Editing a nanobody against a glycerophosphoryl diester phosphodiesterase

The target is a glycerophosphoryl diester phosphodiesterase from Pseudonocardiaceae.

Target sequence: MNTPAGADWLRTTPIAHRGLHDAHRPENSLPAFDAALAAGYGIELDVHLTVDDRLVVMHDDDLARMTRSGAKVATLTAREVSRLTLLDTEATVPLFGDVLDHVAGRVPVLVEIKPGAPARRIGPAVARLLRAYRGPVAIQSFDPRVLAWFRHEHPAVLRGQLATSKPDRPLPRVQKALLRTFAGNVVTRPHFLAYDVTAMPDAWVSGWRRVLGVPLLLWTVRTPRHQDVARRHDANVIFEDVRPPVPA

Starting nanobody, numbered sequentially rather than by an antibody scheme: QVQLVESGGGLVQAGGSLKVSCAASGRTFSIYIMAWFRQAPGKEREFVSGINKDGSTDYADSVKGRFTISRDNTKNTVSLQMDSLKPEDTAVYYCAAITWPARTAKRRGFYVYWGQGTQVTVSS

Predicted starting complex, target first:
Amino acid sequence: MNTPAGADWLRTTPIAHRGLHDAHRPENSLPAFDAALAAGYGIELDVHLTVDDRLVVMHDDDLARMTRSGAKVATLTAREVSRLTLLDTEATVPLFGDVLDHVAGRVPVLVEIKPGAPARRIGPAVARLLRAYRGPVAIQSFDPRVLAWFRHEHPAVLRGQLATSKPDRPLPRVQKALLRTFAGNVVTRPHFLAYDVTAMPDAWVSGWRRVLGVPLLLWTVRTPRHQDVARRHDANVIFEDVRPPVPA
Amino acid sequence: QVQLVESGGGLVQAGGSLKVSCAASGRTFSIYIMAWFRQAPGKEREFVSGINKDGSTDYADSVKGRFTISRDNTKNTVSLQMDSLKPEDTAVYYCAAITWPARTAKRRGFYVYWGQGTQVTVSS
């Protein structure tokens, strides 16, 4: 099991959402991650499983927005995905393992595990790579089942509950209430919470933060006003479009 | 953190030769590409030449056959031998580096480590 050098970075190190991406450096790409490294920011990234159970770095479950392929990640091999260029650049879709090798523990890495693939499939794939990794790292997910799997199978891996007040899809009333109240936290016992900056303040977030005694990260901080919200709530940031101060 | 320092610039007559060098210092965990860019007054910074850690090279069309890039991996230095210089080669020459296995040296936006530049002036 890879044991990171502690968790202070969850409170202190601003984290670049999908790397420091811009017009020249696509999101979730090695050049964007390298820019975050050079600036001293942590890196947030998104992972998906390929058909051959390898991990690639991509936000969407399909490749249409970022590449010339319209395929779903889950239908292609890692070799097929990793050959695809990102937007109008020569950068390709990264393998998650290659990103970890490149970062090499120099800044924290925050890994979002998307809902979709069952935890029993994506969890072991992520855990296998994190076992060999010696740098500061954590996982996060909207899916409390992923967090529950990690709590049970790899409790030393730092895990965070992602949440928002406005889910991307319609949900049954009971499930919506459970998500809004963070009721899954009883089972998953997250090490940190990551919440939608536009929905602050929120009583459930504040209550669970207090009960669990854990850091709060706000996403996606894009403006000075969002930075002010984070400061008021003593929260760290997952950011785009701004340049938060880096701790000395 | 990679710091790049250029040296060797100066004034030279057209048709002459000049060698510029760049040393990388600091944490040098793996420098995959070292490259030279140049910027003439009023123009955008443009790719001149790049060299991978395996020794493979790339050149802008405007300098092929006149410029030779070389690299010493043990000293983390890159040099650009510039022969048959023309007034059009007058520019500030910048050293740059990529620390991940990029597939091209030519894309300026991929570089985050830059030197301060060295002036090369070619008089007619």

All structures and outcomes here are computed predictions, not laboratory measurements.

With T99F in CDR3, the binder may well bind the target far less avidly than the starting design. Binder Thr99 hydrogen bonds to target Asp34 and, through the backbone, to target His102, whereas the mutant has no reliable predicted pose. Phenylalanine lacks a hydroxyl to offer the aspartate, and its ring is probably too bulky here.

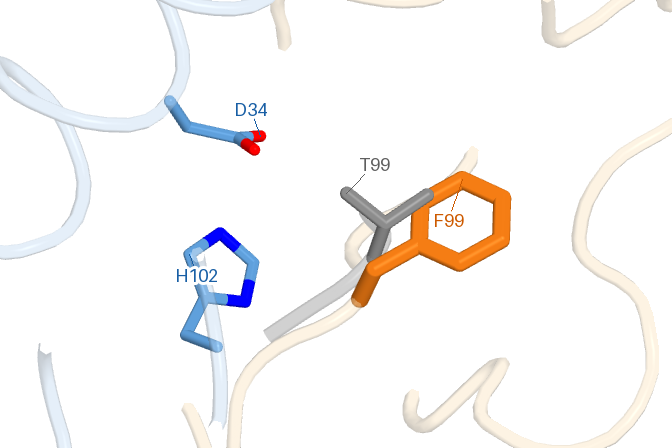
T99F is shown with target Asp34 and His102, with the old side chain gray, the new one orange and target residues blue. Dashes in these pictures mark polar contacts in a single prediction; the discussion ignores those that don't recur across predictions.

The pair T99H and W100Y is predicted to be very unfavorable for binding. In the starting design, Trp100 rests against target Leu30, Pro31, Asp34 and His102, all in helices. The mutant cannot be placed with confidence. A ring at position 99 may again be the trouble, but the two edits cannot be judged separately.

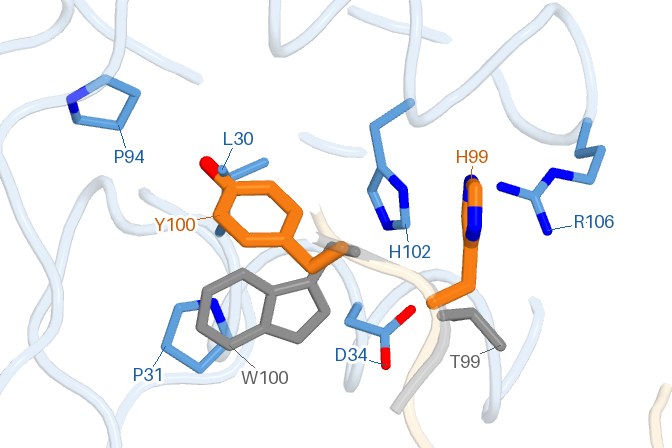
T99H and W100Y are laid onto the earlier design's pose, with target Leu30, Pro31, Asp34, Pro94, His102 and Arg106.

For R107L, predicted binding deteriorates sharply relative to the starting design. Binder Arg107 engages a target loop, forming a salt bridge with Glu90, hydrogen bonding to the Asp88 backbone and lying against Thr89. Leucine supplies neither the charge nor a side-chain donor, which likely explains why no dependable pose emerges.

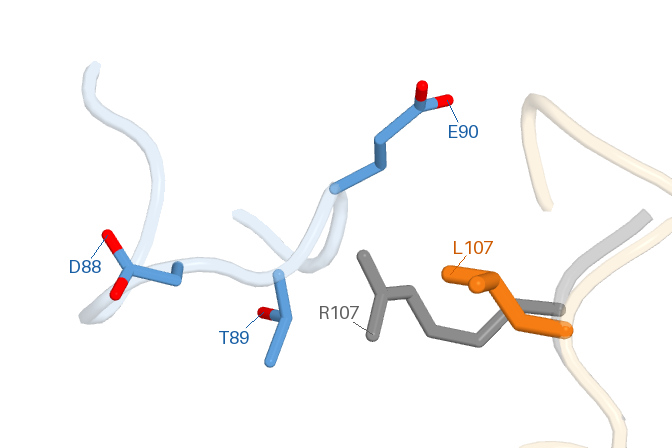
R107L is shown with target Asp88, Thr89 and Glu90.

With G109I, the binder is expected to hold the target much less tightly. Binder Gly109 makes a backbone hydrogen bond to target Arg25, while the mutant's placement is uncertain. Glycine lets a backbone approach closely and bend in unusual ways, and a branched side chain may prevent both.

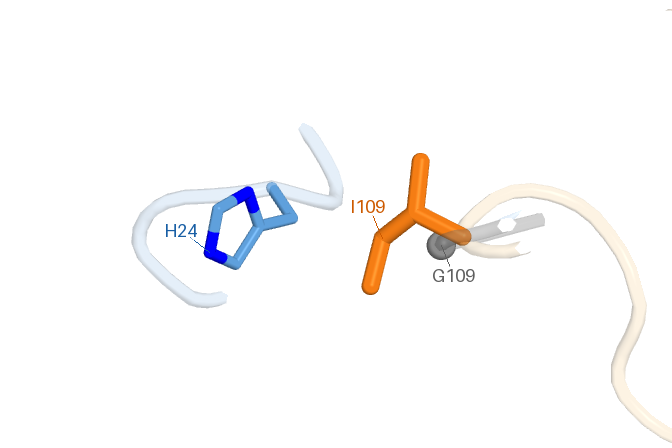
G109I is shown with target His24.

Together, W100Y and R108I are favorable for predicted binding, and this mutant becomes the best design so far, with both edits carried forward. Binder Tyr100 touches the same target residues as the tryptophan did: Leu30, Pro31, Asp34 and His102. Binder position 108 makes no lasting contact as either arginine or isoleucine. The contacts therefore do not explain the gain, and neither edit can take the credit alone. Since tyrosine is acceptable here, histidine at 99 becomes the likelier cause of the earlier double mutant's decline.

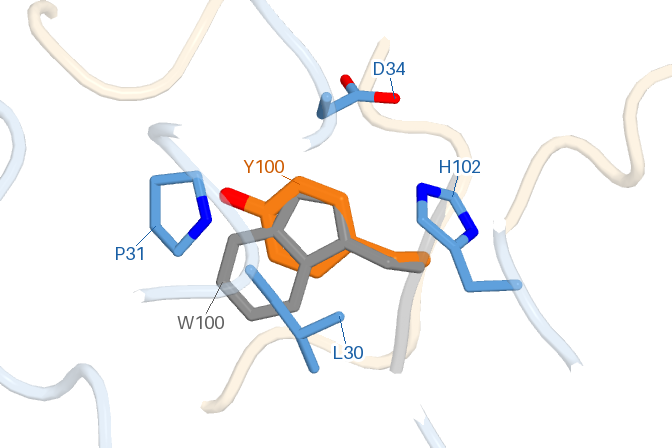
W100Y is shown with target Leu30, Pro31, Asp34 and His102.

For G109S, computed binding deteriorates relative to the best design so far. Binder Ser109 keeps the backbone hydrogen bond to target Arg25 and also touches target His24, so an added contact need not be a gain. Serine costs less than isoleucine did, which suggests a position with little room or a backbone shape that suits glycine.

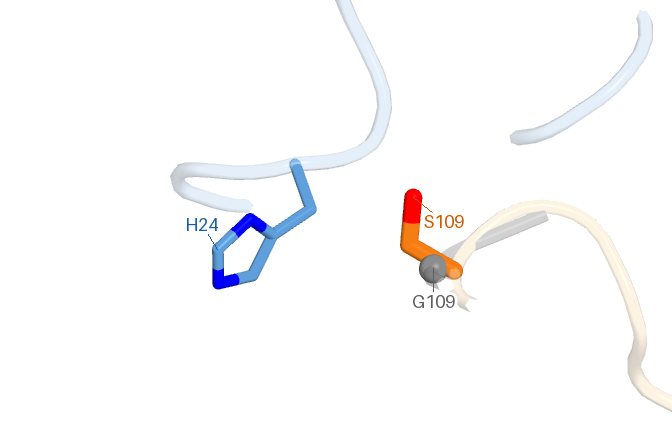
G109S is shown with target His24.

With G109V and V112I, the binder may well bind far less avidly. Before the edits, binder Gly109 bonds to target Arg25, and binder Val112 sits against target Asp34, Ala35 and Ala38. Afterward there is no trustworthy pose. Branching at 109 is the natural suspect, although the larger isoleucine at 112 could also crowd the target helix.

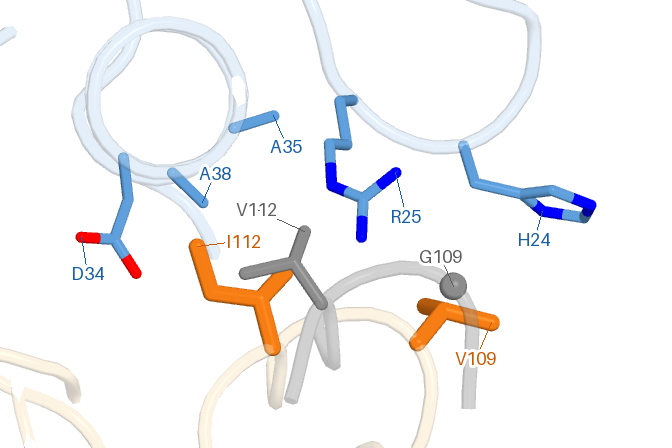
G109V and V112I are shown with target His24, Arg25, Asp34, Ala35 and Ala38.

Y113D is strongly unfavorable for modelled binding. Binder Tyr113 leans on target Ala38, and the mutant finds no convincing position on the target. Aspartate is a poor partner for an alanine methyl group, and it may bring negative charge too near target Asp34. The lost ring could also have supported the binder's own loop.

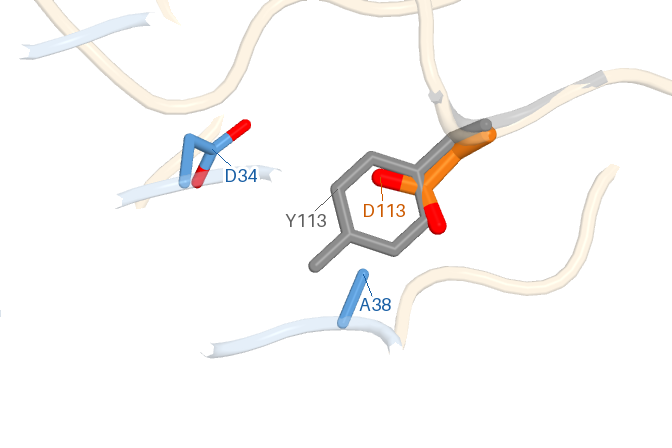
Y113D is laid onto the earlier design's pose, with target Asp34 and Ala38.

For Y111W, predicted binding falls far below that of the best design so far. Binder Tyr111 only grazes target Arg25, yet the mutant has no reliable pose. So faint a contact does not explain the loss; perhaps the larger ring disturbs the shape of CDR3.

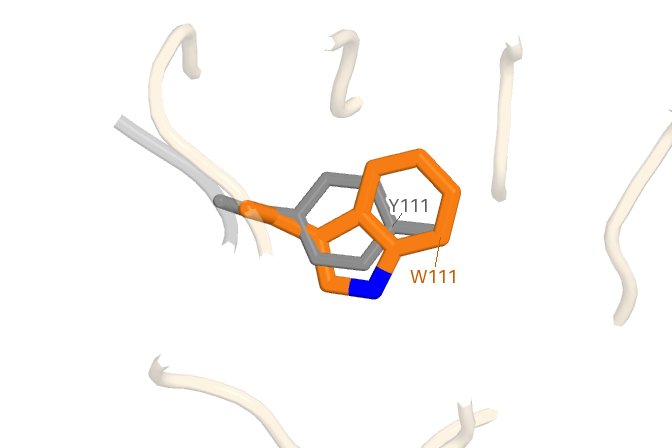
Y111W is laid onto the earlier design's pose, with no target residue close enough to draw.

With T99S and Y100W, the binder is predicted to bind less avidly. Binder Ser99 keeps the hydrogen bond to target Asp34 and regains the backbone bond to target His102 seen in the starting design. Binder Trp100 covers the same target residues as Tyr100. These contacts offer no clear cause for the decline, which could reflect the missing threonine methyl, the return to tryptophan, or both.

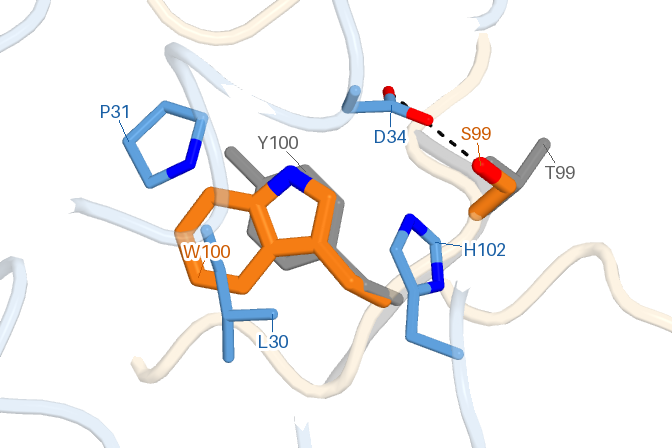
T99S and Y100W are shown with target Leu30, Pro31, Asp34 and His102.

Combining T99V with F110L is computed to be highly unfavorable for binding. Binder Thr99 bonds to target Asp34, and binder Phe110 nestles against target Pro31, Thr89 and Ala91, but the mutant cannot be confidently positioned. Valine keeps threonine's shape without its hydroxyl, while leucine stays hydrophobic without a flat aromatic face. Either loss could be responsible.

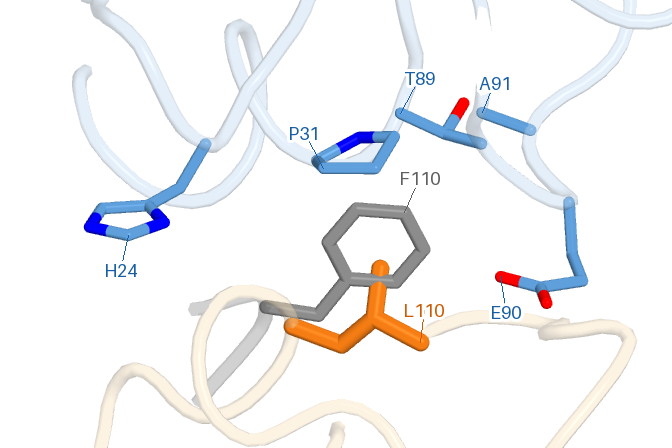
F110L is laid onto the earlier design's pose, with target His24, Pro31, Thr89, Glu90 and Ala91.

For Y100V with Y113N, expected binding deteriorates greatly. The edits remove one binder ring from target Leu30, Pro31, Asp34 and His102 and another from target Ala38, leaving no dependable pose. The shorter side chains probably cannot cover the same surface, though their separate costs are unknown.

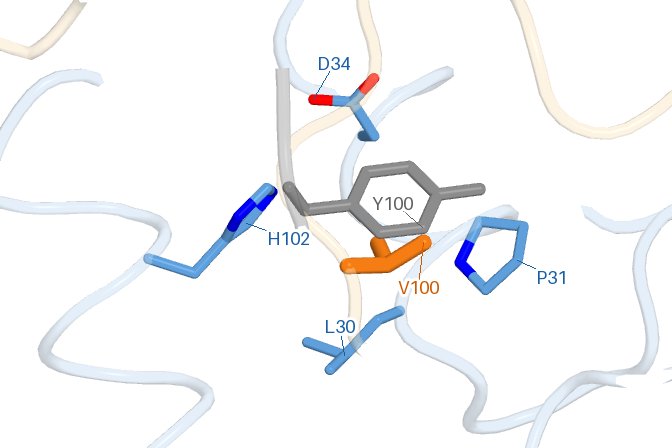
Y100V is shown with target Leu30, Pro31, Asp34 and His102.

With R107N and F110Q, the binder may well hold the target far more weakly. Binder Arg107 and Phe110 both meet the target loop spanning Asp88 to Ala91, and without them the pose is uncertain. Asparagine cannot form the salt bridge to target Glu90, and glutamine replaces a ring with a flexible polar chain, so both edits plausibly loosen the hold on this loop.

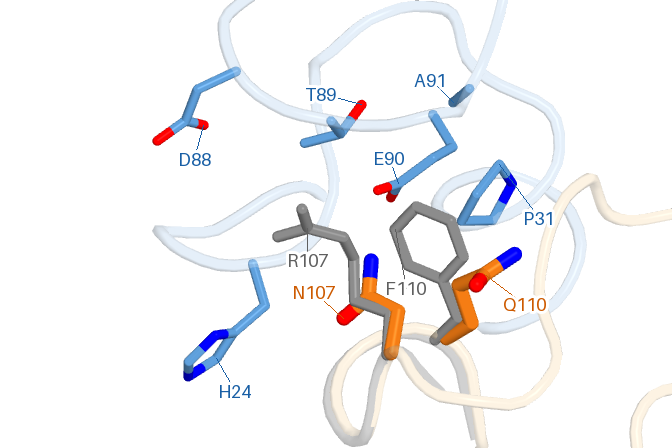
R107N and F110Q are laid onto the earlier design's pose, with target His24, Pro31, Asp88, Thr89, Glu90 and Ala91.

I108L is roughly neutral for predicted binding, and the best design so far keeps Ile108. Neither side chain touches the target consistently, so exchanging these similar hydrophobic residues presumably changes little at the interface.

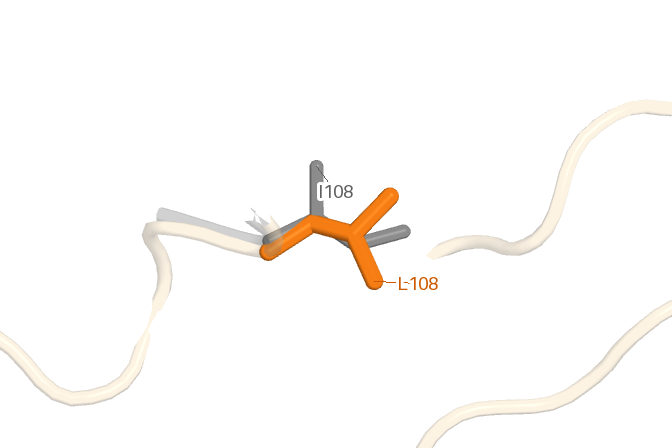
I108L is shown with no target residue close enough to draw.

For F29L in CDR1, modelled binding deteriorates relative to the best design so far. Binder Phe29 just brushes target Arg106, and Leu29 has no persistent contact. The ring may contribute a weak interaction with the arginine or help to shape CDR1, but this marginal contact does not settle the matter.

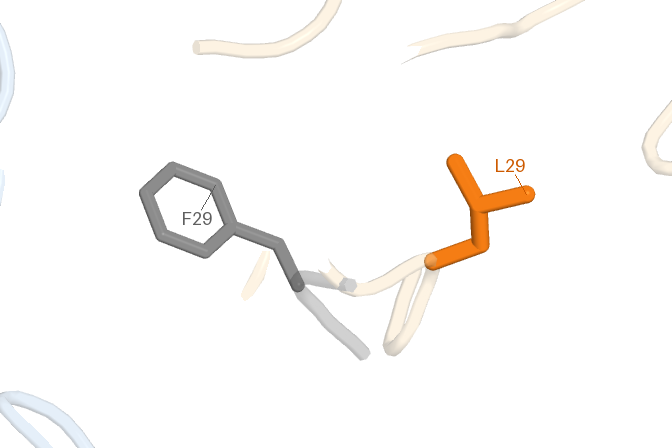
F29L is shown with the old binder laid onto the new pose and no target residue close enough to draw.

With F110W, the binder is predicted to bind far more avidly, making this mutant the best design so far. Binder Trp110 keeps the contacts with target Pro31 and Ala91, trades target Thr89 for Glu90, and adds a hydrogen bond to the backbone of target His24. Tryptophan offers a broader ring and an NH donor that phenylalanine lacks, which likely helps it bridge the two target loops. Elsewhere, binder Tyr113 leaves target Ala38, so that contact appears dispensable, and binder Arg27 settles against target Arg106 despite their like charges.

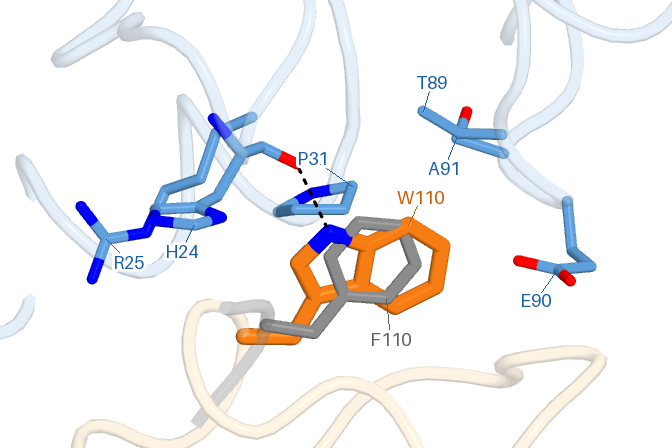
F110W is shown with target His24, Arg25, Pro31, Thr89, Glu90 and Ala91.

The best design overall carries W100Y, R108I and F110W. Its interface is modelled with confidence, and its predicted binding is far better than that of the starting design.

Final sequence: QVQLVESGGGLVQAGGSLKVSCAASGRTFSIYIMAWFRQAPGKEREFVSGINKDGSTDYADSVKGRFTISRDNTKNTVSLQMDSLKPEDTAVYYCAAITYPARTAKRIGWYVYWGQGTQVTVSS

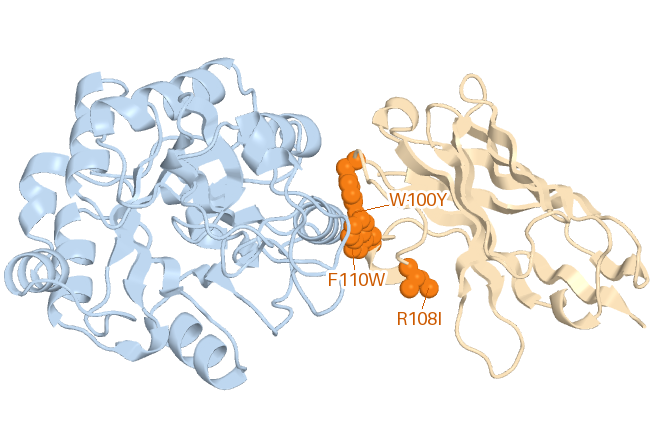
The whole final complex is shown with the target pale blue, the binder pale orange and the side chains that differ from the start as orange spheres.

Against this target, the predictions favor an interface carried by CDR3. On the target's helices, they favor the small hydroxyl-bearing binder Thr99 beside target Asp34, and an aromatic ring at 100 over target Leu30, Pro31 and His102, with binder Val112 retained against target Ala35 and Ala38. On the target's loops, they favor the long, positive binder Arg107 for target Glu90, glycine at 109 beside target Arg25, and especially tryptophan at 110, which combines packing with a hydrogen bond to the target backbone. Tyrosine at 100 and isoleucine at 108 are favored as a pair, with leucine about as good at 108.

The predictions argue against rings at binder position 99, loss of the charge at 107, added side chains at 109 and aspartate at 113. Nonaromatic residues at 100 and 110 also fare poorly, though they appear only alongside other edits. Binder Phe29 and Tyr111 are preferred over their tested replacements, so a residue that makes little contact is not necessarily free to change.